Mutating an antibody against isopentenyldiphosphate isomerase

The target is isopentenyldiphosphate isomerase from Actinomycetes.

Target sequence: MGELVERVDEQDHVVAVVDRGEAIRERWMHRVATIVCRDGDGRILVHRRPDDVSRFPGQFNWMLGGAVDVGESYEEAAVRELAEELGVHADPRFVLKFLCDGVISPYWLGLHEVVITVPVQPDPKEVAWFDWLTEPELEEIVRRSEFVPDAREAFDRYRALGAPSHPFG

Starting antibody Fv, with the heavy chain (HC) and light chain (LC) each numbered sequentially: VH: EVQLVESGAEVKKPGSSVKVSCKASGGSFSRYEISWVRQAPGQGLEWMGRIMAFLGLRRYAQKFQGRVTITADESTSTAYMELSSLRSEDTAVYYCARNDPEYAGIALDYWGQGTTVTVSS VL: QSALTQPASVSGSLGQSVTISCTGTSSYNVDNYPISWYQQHPGKAPNLMIYDSTRLSGVSNRFSGSKSGNTASLTISGLQAEDEADYYCSSVTLGNRIVFGGGTKLTVL

Backbone model:
């Protein structure tokens, strides 16, 4: 038996507990928690996935994250994933949620953010490279084909929350 | 298997510039960072900066800001380090090294043979 | 100077063990960072030996790395003549910049 996840509907209500591999094959919706990690200067941690992983090998992402475990909230998953991938113990704050039509399967993406002012200890099984990018640096590269496709949609939605919708001045 | 081969030794006058090359073979040049590290005679190792050519991202140690330019040419898998306004204390061996992706790019697993740069009048 | 401090030299007799320390500062606790160890023989490039507690492929099990409190340690057991070299610890600072300790010359007596 592989990893279990909660299958959800189009309103993000749990409808069953299923095998994650089966959910992907059947394209059943599940939950993913992500974390935007900022440093004290507001730069964003961008990382590259290892070349030997099964999903999106060698591709870049501006968010960390993973599937929400059975019985886990988005926030609890964000805390767990942050500790697992970077060795950081903190409480990421929920920012937004949306239904993502992912390349592999559809899923609800719960985006969180956190400010990290201590050194990170990346898990080499999850992180092959990382750096802290300013938002302009990230904006220049986030649409490149080498980024996980869902990262672009998430970035656009995240930016829309924090930016003026038009100039008044 | 990754190999890094640097350009030959150089003798320079104070006030001039030097540009050292580092040609990579094996592995994917574009997926790793290349760091530059120098070592003056009888001294320790100093990290100068790094480049991720694929993303166009460069980072420099504060000590070398304004004097060092690190570049790369993906088509030839070659990184370059240029140090300007040379002084006698810039006499050193200059190494290129790959940031190892297995360790999140934090450790330097493959090193060039070193390029001796001598600055004398 | 560097966030990482090493003794300038250590010595040990053939067959014995030595430990080379790498100590952080009050504002840089090595327990919070991965510490790498490099060996450098005269005229040669440095060679990555250990990342944190993991030996690189081909590195003798006589070499081990550990951390306790604000000190990382490289321990070399069963000293051999070829172990005579300079040893550097390394890690990163905030902003993902690489830093080296000052280096330790190991003399095998």
């Amino acid at each position: 038996m592989g990893e279990l996840v909660e299958r959800v509907d189009e309103q993000d209500h749990v409808v069953a507990v299923v095998d994650r591999g089966e959910a992907i094959r059947e394209r059943w919706m599940h939950r993913v928690a992500t974390i935007v990690c900022r440093d004290g200067d507001g730069r964003i941690l961008v990382h590259r996935r290892p070349d030997d992983v099964s999903r999106f090998p060698g591709q870049f992402n501006w968010m960390l994250g993973g599937a929400v475990d059975v019985g886990e909230s988005y926030e609890e998953a964000a805390v767990r994933e942050l500790a697992e991938e970077l060795g950081v113990h903190a409480d990421p704050r929920f920012v937004l949620k949306f239904l993502c039509d992912g390349v592999i399967s559809p899923y609800w993406l719960g985006l969180h953010e956190v400010v990290i002012t201590v050194p990170v200890q990346p898990d080499p099984k999850e992180v092959a490279w990382f750096d802290w990018l300013t938002e302009p640096e990230l904006e220049e590269i986030v649409r490149r084909s080498e980024f996980v496709p869902d990262a672009r949609e998430a970035f656009d939605r995240y930016r829309a929350l924090g930016a003026p919708s038009h100039p008044f001045g | 298997e990754v190999q890094l081969v640097e350009s030959g030794a150089e003798v320079k006058k104070p006030g001039s510039s030097v540009k050292v090359s580092c040609k990579a073979s094996g592995g994917s040049f574009s997926r790793y960072e290349i760091s530059w590290v120098r070592q003056a005679p009888g001294q320790g190792l100093e990290w100068m900066g790094r480049i991720m050519a694929f993303l166009g991202l460069r980072r420099y140690a504060q000590k070398f800001q304004g004097r060092v330019t690190i570049t790369a040419d993906e088509s030839t898998s070659t990184a370059y380090m240029e140090l300007s306004s040379l002084r006698s204390e810039d006499t050193a061996v200059y190494y290129c090294a790959r940031n190892d992706p297995e360790y999140a790019g934090i450790a330097l697993d493959y090193w060039g043979q070193g390029t001796t740069v001598t600055v004398s009048s | 100077q560097s966030a990482l401090t090493q003794p300038a030299s250590v010595s040990g007799s053939l067959g014995q063990s030595v430990t080379i320390s790498c100590t952080g500062t009050s504002s840089y606790n090595v327990d919070n960072y991965p510490i790498s160890w490099y060996q450098q023989h005269p005229g040669k490039a440095p060679n990555l030996m250990i990342y944190d507690s993991t030996r690189l492929s081909g590195v003798s099990n006589r070499f081990s790395g550990s951390k306790s409190g604000n000190t990382a340690s490289l321990t070399i057991s069963g000293l051999q003549a070829e172990d005579e070299a300079d040893y550097y610890c390394s890690s990163v600072t905030l902003g993902n910049r690489i830093v080296f300790g000052g280096g330790t010359k190991l003399t095998v007596l």

Every structure and effect here is computed rather than measured, with each outcome drawn from a comparison of predicted interfaces.

Round 1 pairs HC M52I with LC L94M. The original methionine rests against target F60 and W129, and the leucine against target P119. Predicted affinity falls sharply, so the starting design remains the baseline. The variant cannot be placed reliably on the target, which leaves no contacts to interpret and no way to divide the blame.

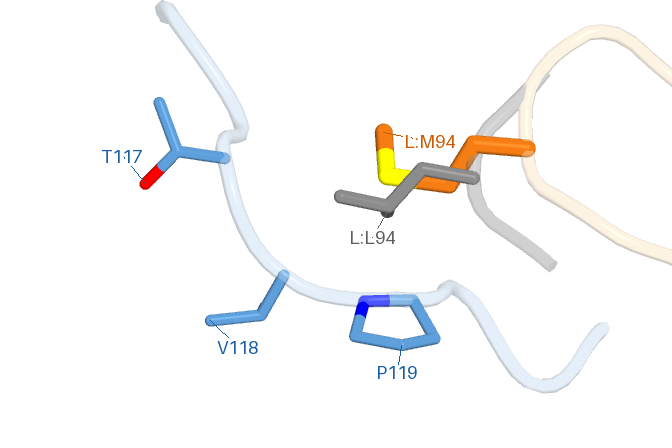
LC L94M beside target T117, V118 and P119, with the old side chain in gray, the new one in orange and target residues in blue. Here and below, any dashes link polar atoms that lie close in one sampled model; only those that persist from model to model count as bonds in the text.

Round 2 tries LC N32D, where the asparagine lies against target P119 and makes a backbone hydrogen bond to target Q121. Predicted affinity rises, and the mutation joins the baseline. Aspartate, similar in shape, keeps both interactions. Its negative charge may help, but the contacts do not show how.

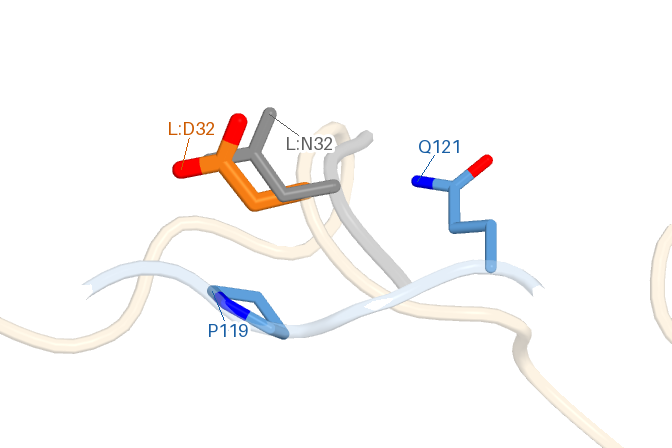
LC N32D with target P119 and Q121.

In round 3, HC F54A removes a ring that touches target F60 and E146. This is predicted to stabilize the complex and is carried forward. Alanine still reaches F60 and keeps a backbone hydrogen bond to target R144, although the E146 contact goes, as does the salt bridge from HC R50 to target D131. A bulky ring may be an awkward fit beside the acidic E146.

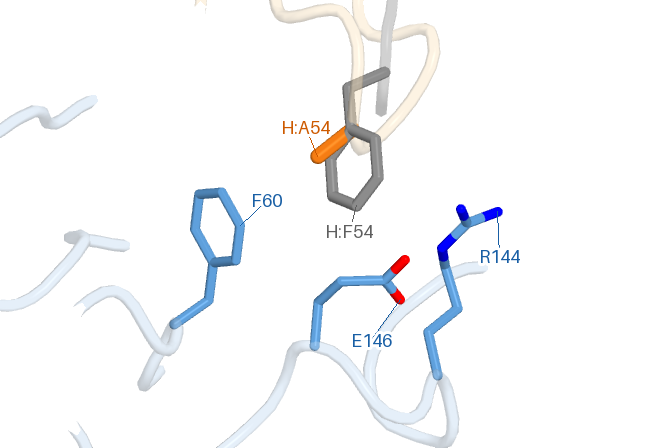
HC F54A with target F60, R144 and E146.

Round 4 replaces two glycines through HC G56D and LC G95S. The first has no consistent target contact, and the second only grazes target D131. Predicted affinity goes up, and both mutations are kept. The new aspartate brushes target R144 and the serine still grazes D131, while HC R50 regains its salt bridge and LC L94 reaches target V118. Charge attraction or stiffer loops could be responsible, but this round cannot separate them.

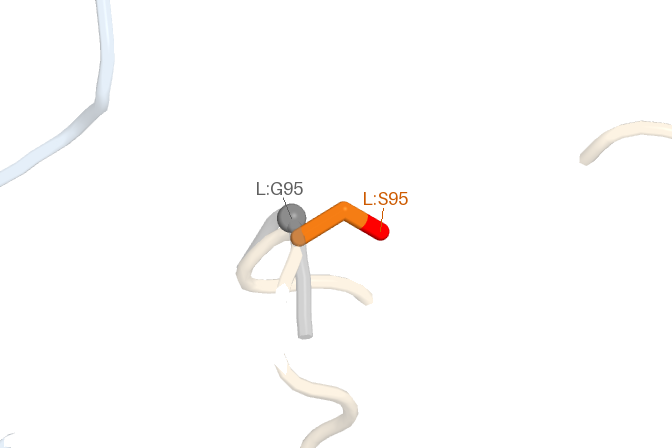
LC G95S, with no target residue near enough to draw.

Round 5 tests HC E33W. The glutamate sits against target W129 and hydrogen bonds to it. Predicted affinity hardly moves, so the baseline stands. Tryptophan gives up the hydrogen bond and leans on target W129 and D131, while HC A54 slips off target F60. The gains and losses may simply cancel.

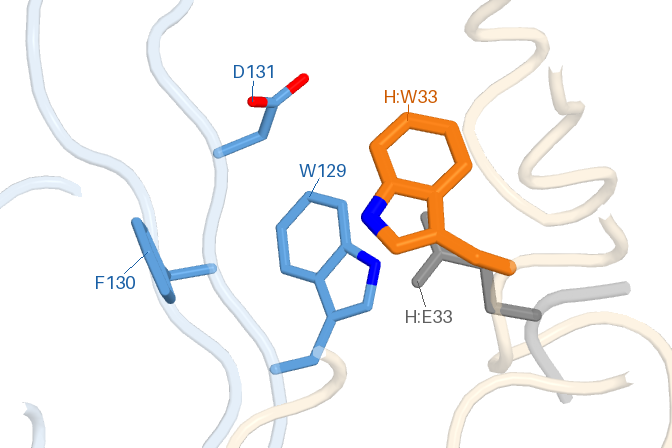
HC E33W with target W129, F130 and D131.

Round 6 brings HC L55F, at a leucine nestled among target F60, W129 and I141. The complex is predicted to be about as stable as before, and leucine stays. Phenylalanine adds target R144, E146 and F147 but lets go of W129, apparently shifting the packing without improving it.

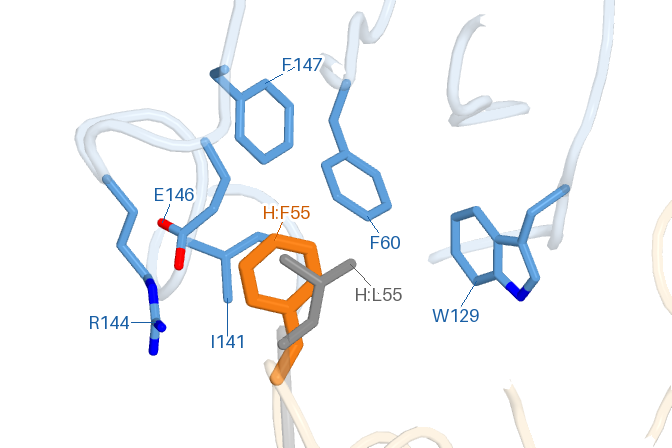
HC L55F among target F60, W129, I141, R144, E146 and F147.

In round 7, HC A104M lengthens a side chain that touches target P122 and F130. Predicted affinity is essentially unchanged, and the mutation is set aside. Methionine keeps P122 and trades F130 for target P124, V127 and A128. Other HC residues lose contact with target D51, F60 and W129, which may offset the extra reach.

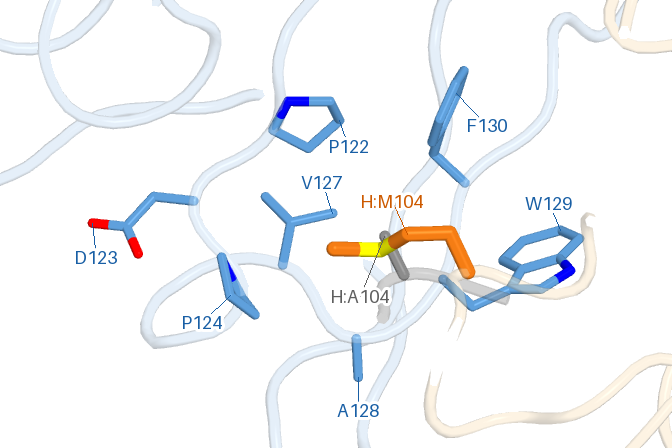
HC A104M along the target stretch that includes P122, P124, V127, A128 and F130.

Round 8 makes HC R58A, at an arginine with no lasting hold on the target. The predicted effect is neutral, leaving the baseline as it is. Alanine has no regular partner either, so this side chain probably matters little to the interface.

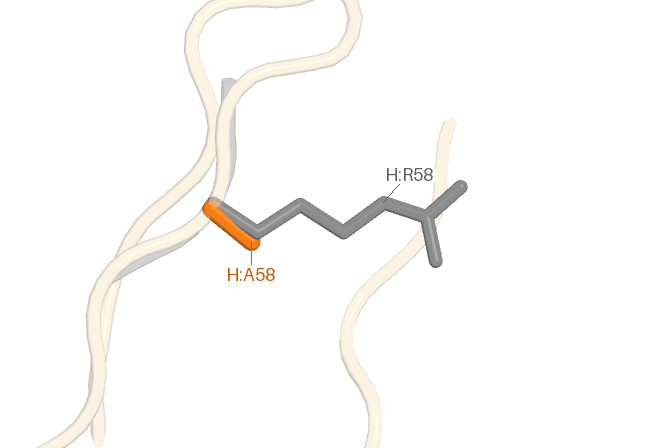
HC R58A, with no target residue close enough to show.

Round 9 moves one position along to HC R59H. This arginine forms salt bridges with target D131 and E137 and a hydrogen bond to the backbone of target W132. The mutation is predicted to destabilize the complex severely and is dropped. Histidine manages only a hydrogen bond to D131, and HC R31 loses its backbone hydrogen bond to target R48. Shorter and mostly uncharged, histidine likely cannot span and neutralize the two acids.

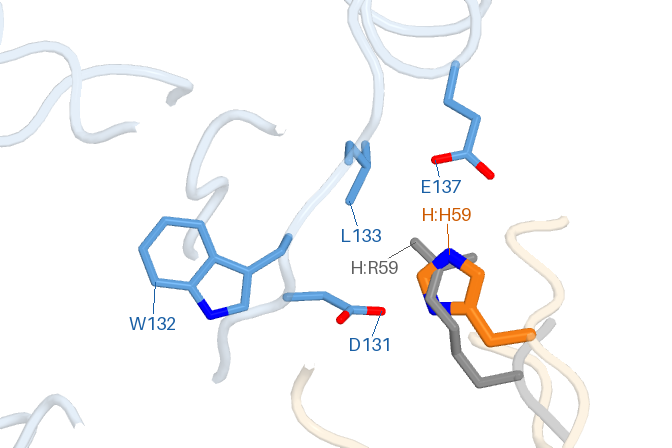
HC R59H with target D131, W132, L133 and E137.

Round 10 combines HC G105N, at a glycine lightly touching target A128, with LC S95G, which reverts the serine grazing target D131. Predicted affinity falls, and neither is kept. The asparagine presses on target W129, HC A104 loses target P122, and the restored LC glycine still skims D131. A side chain at HC 105 may push its loop out of place, though the reversion could also contribute.

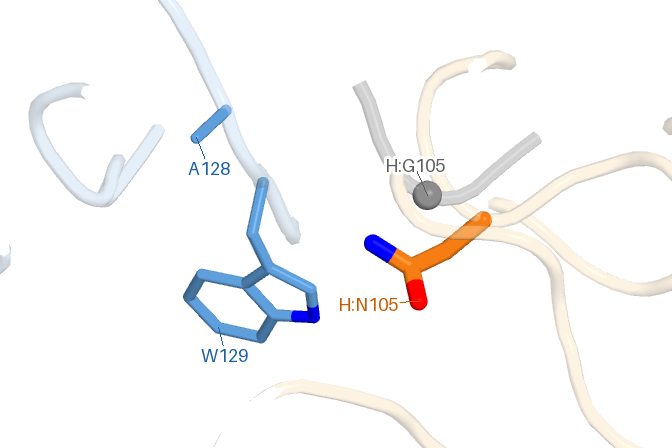
HC G105N with target A128 and W129.

Round 11 swaps aromatics with LC Y33W, where the tyrosine lies against target P119. Predicted affinity holds level, so tyrosine remains. Tryptophan makes the same contact, suggesting that either ring offers the proline an adequate surface.

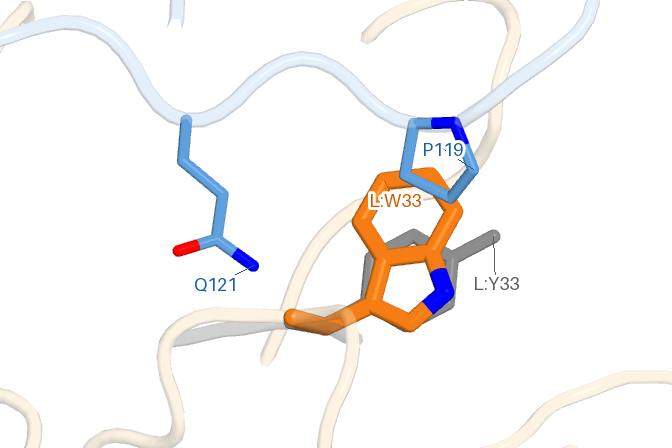
LC Y33W with target P119 and Q121.

Round 12 applies HC M52V to the methionine resting on target F60 and W129. The change is predicted to destabilize the complex, and the baseline keeps methionine. Valine reaches only W129, while HC A54 loses F60 and HC L55 loses W129. A short, branched side chain seems unable to fill this space. That would also fit the isoleucine result in round 1, although a second mutation clouds that case.

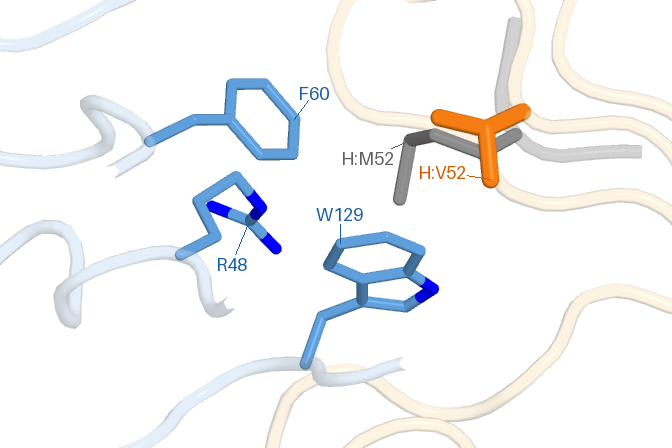
HC M52V with target R48, F60 and W129.

In round 13, HC E33A trims the glutamate that touches and hydrogen bonds to target W129. Predicted affinity rises, and alanine enters the baseline. It makes only faint contact with W129, so new packing does not explain the gain. In several modelled structures the glutamate lies near target D131, and removing it may relieve repulsion. Tryptophan removed that charge too, but its bulk may have cost as much as it gained.

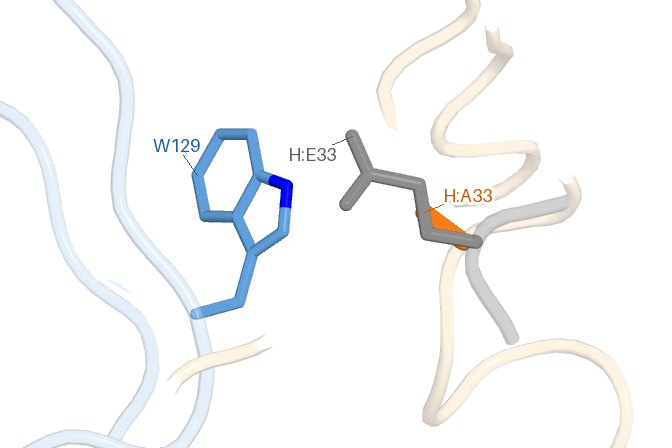
HC E33A with target W129.

Round 14 joins HC L55Y to LC N96T. The leucine now touches target F60, W129, I141 and F147, while the asparagine lies against target F130 and hydrogen bonds to its backbone. Predicted affinity falls steeply, and both mutations are discarded. Tyrosine hydrogen bonds to the backbone of target E146 and F147 but leaves W129. Threonine still touches F130 but bonds to target D131 instead. The new polar contacts apparently fail to repay what is lost, and either mutation could be responsible.

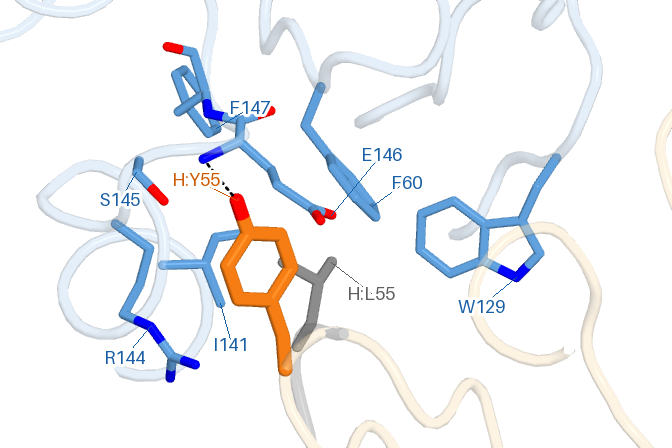
HC L55Y among target F60, W129, I141, R144, E146 and F147.

The best design is the baseline from round 13, carrying HC E33A, F54A and G56D with LC N32D and G95S. Its predicted affinity is far above that of the start, and its interface is modelled with confidence.

Final sequences: VH: EVQLVESGAEVKKPGSSVKVSCKASGGSFSRYAISWVRQAPGQGLEWMGRIMAALDLRRYAQKFQGRVTITADESTSTAYMELSSLRSEDTAVYYCARNDPEYAGIALDYWGQGTTVTVSS VL: QSALTQPASVSGSLGQSVTISCTGTSSYNVDDYPISWYQQHPGKAPNLMIYDSTRLSGVSNRFSGSKSGNTASLTISGLQAEDEADYYCSSVTLSNRIVFGGGTKLTVL

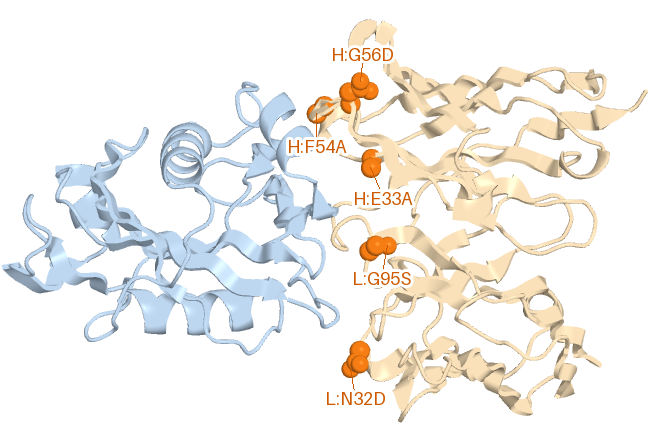
The whole final complex, with the target in pale blue, the binder in pale orange and side chains that differ from the start as orange spheres.

Against this target, the predictions favor long, positive side chains facing the acidic D131 and E137. HC R59 bridges both, with HC R50 also pairing with D131. The hydrophobic patch of target F60, W129 and I141 suits methionine at HC 52 and leucine at HC 55, where phenylalanine is tolerated. Alanine is preferred at HC 33 and HC 54, and HC D56 and LC S95 are favored as a pair.

The best model also keeps hydrogen bonds from HC G105 and LC N96 to the target backbone at A128 and F130, a salt bridge from HC R31 to target D51, and LC D32, Y33 and L94 around target P119. The predictions argue against histidine at HC 59, a short, branched residue at HC 52 and glutamate at HC 33. HC G105N, HC L55Y and LC N96T deserve caution, though each appears only alongside another mutation. Extra bulk alone, at HC 33, 55 or 104 or at LC 33, brings no predicted gain.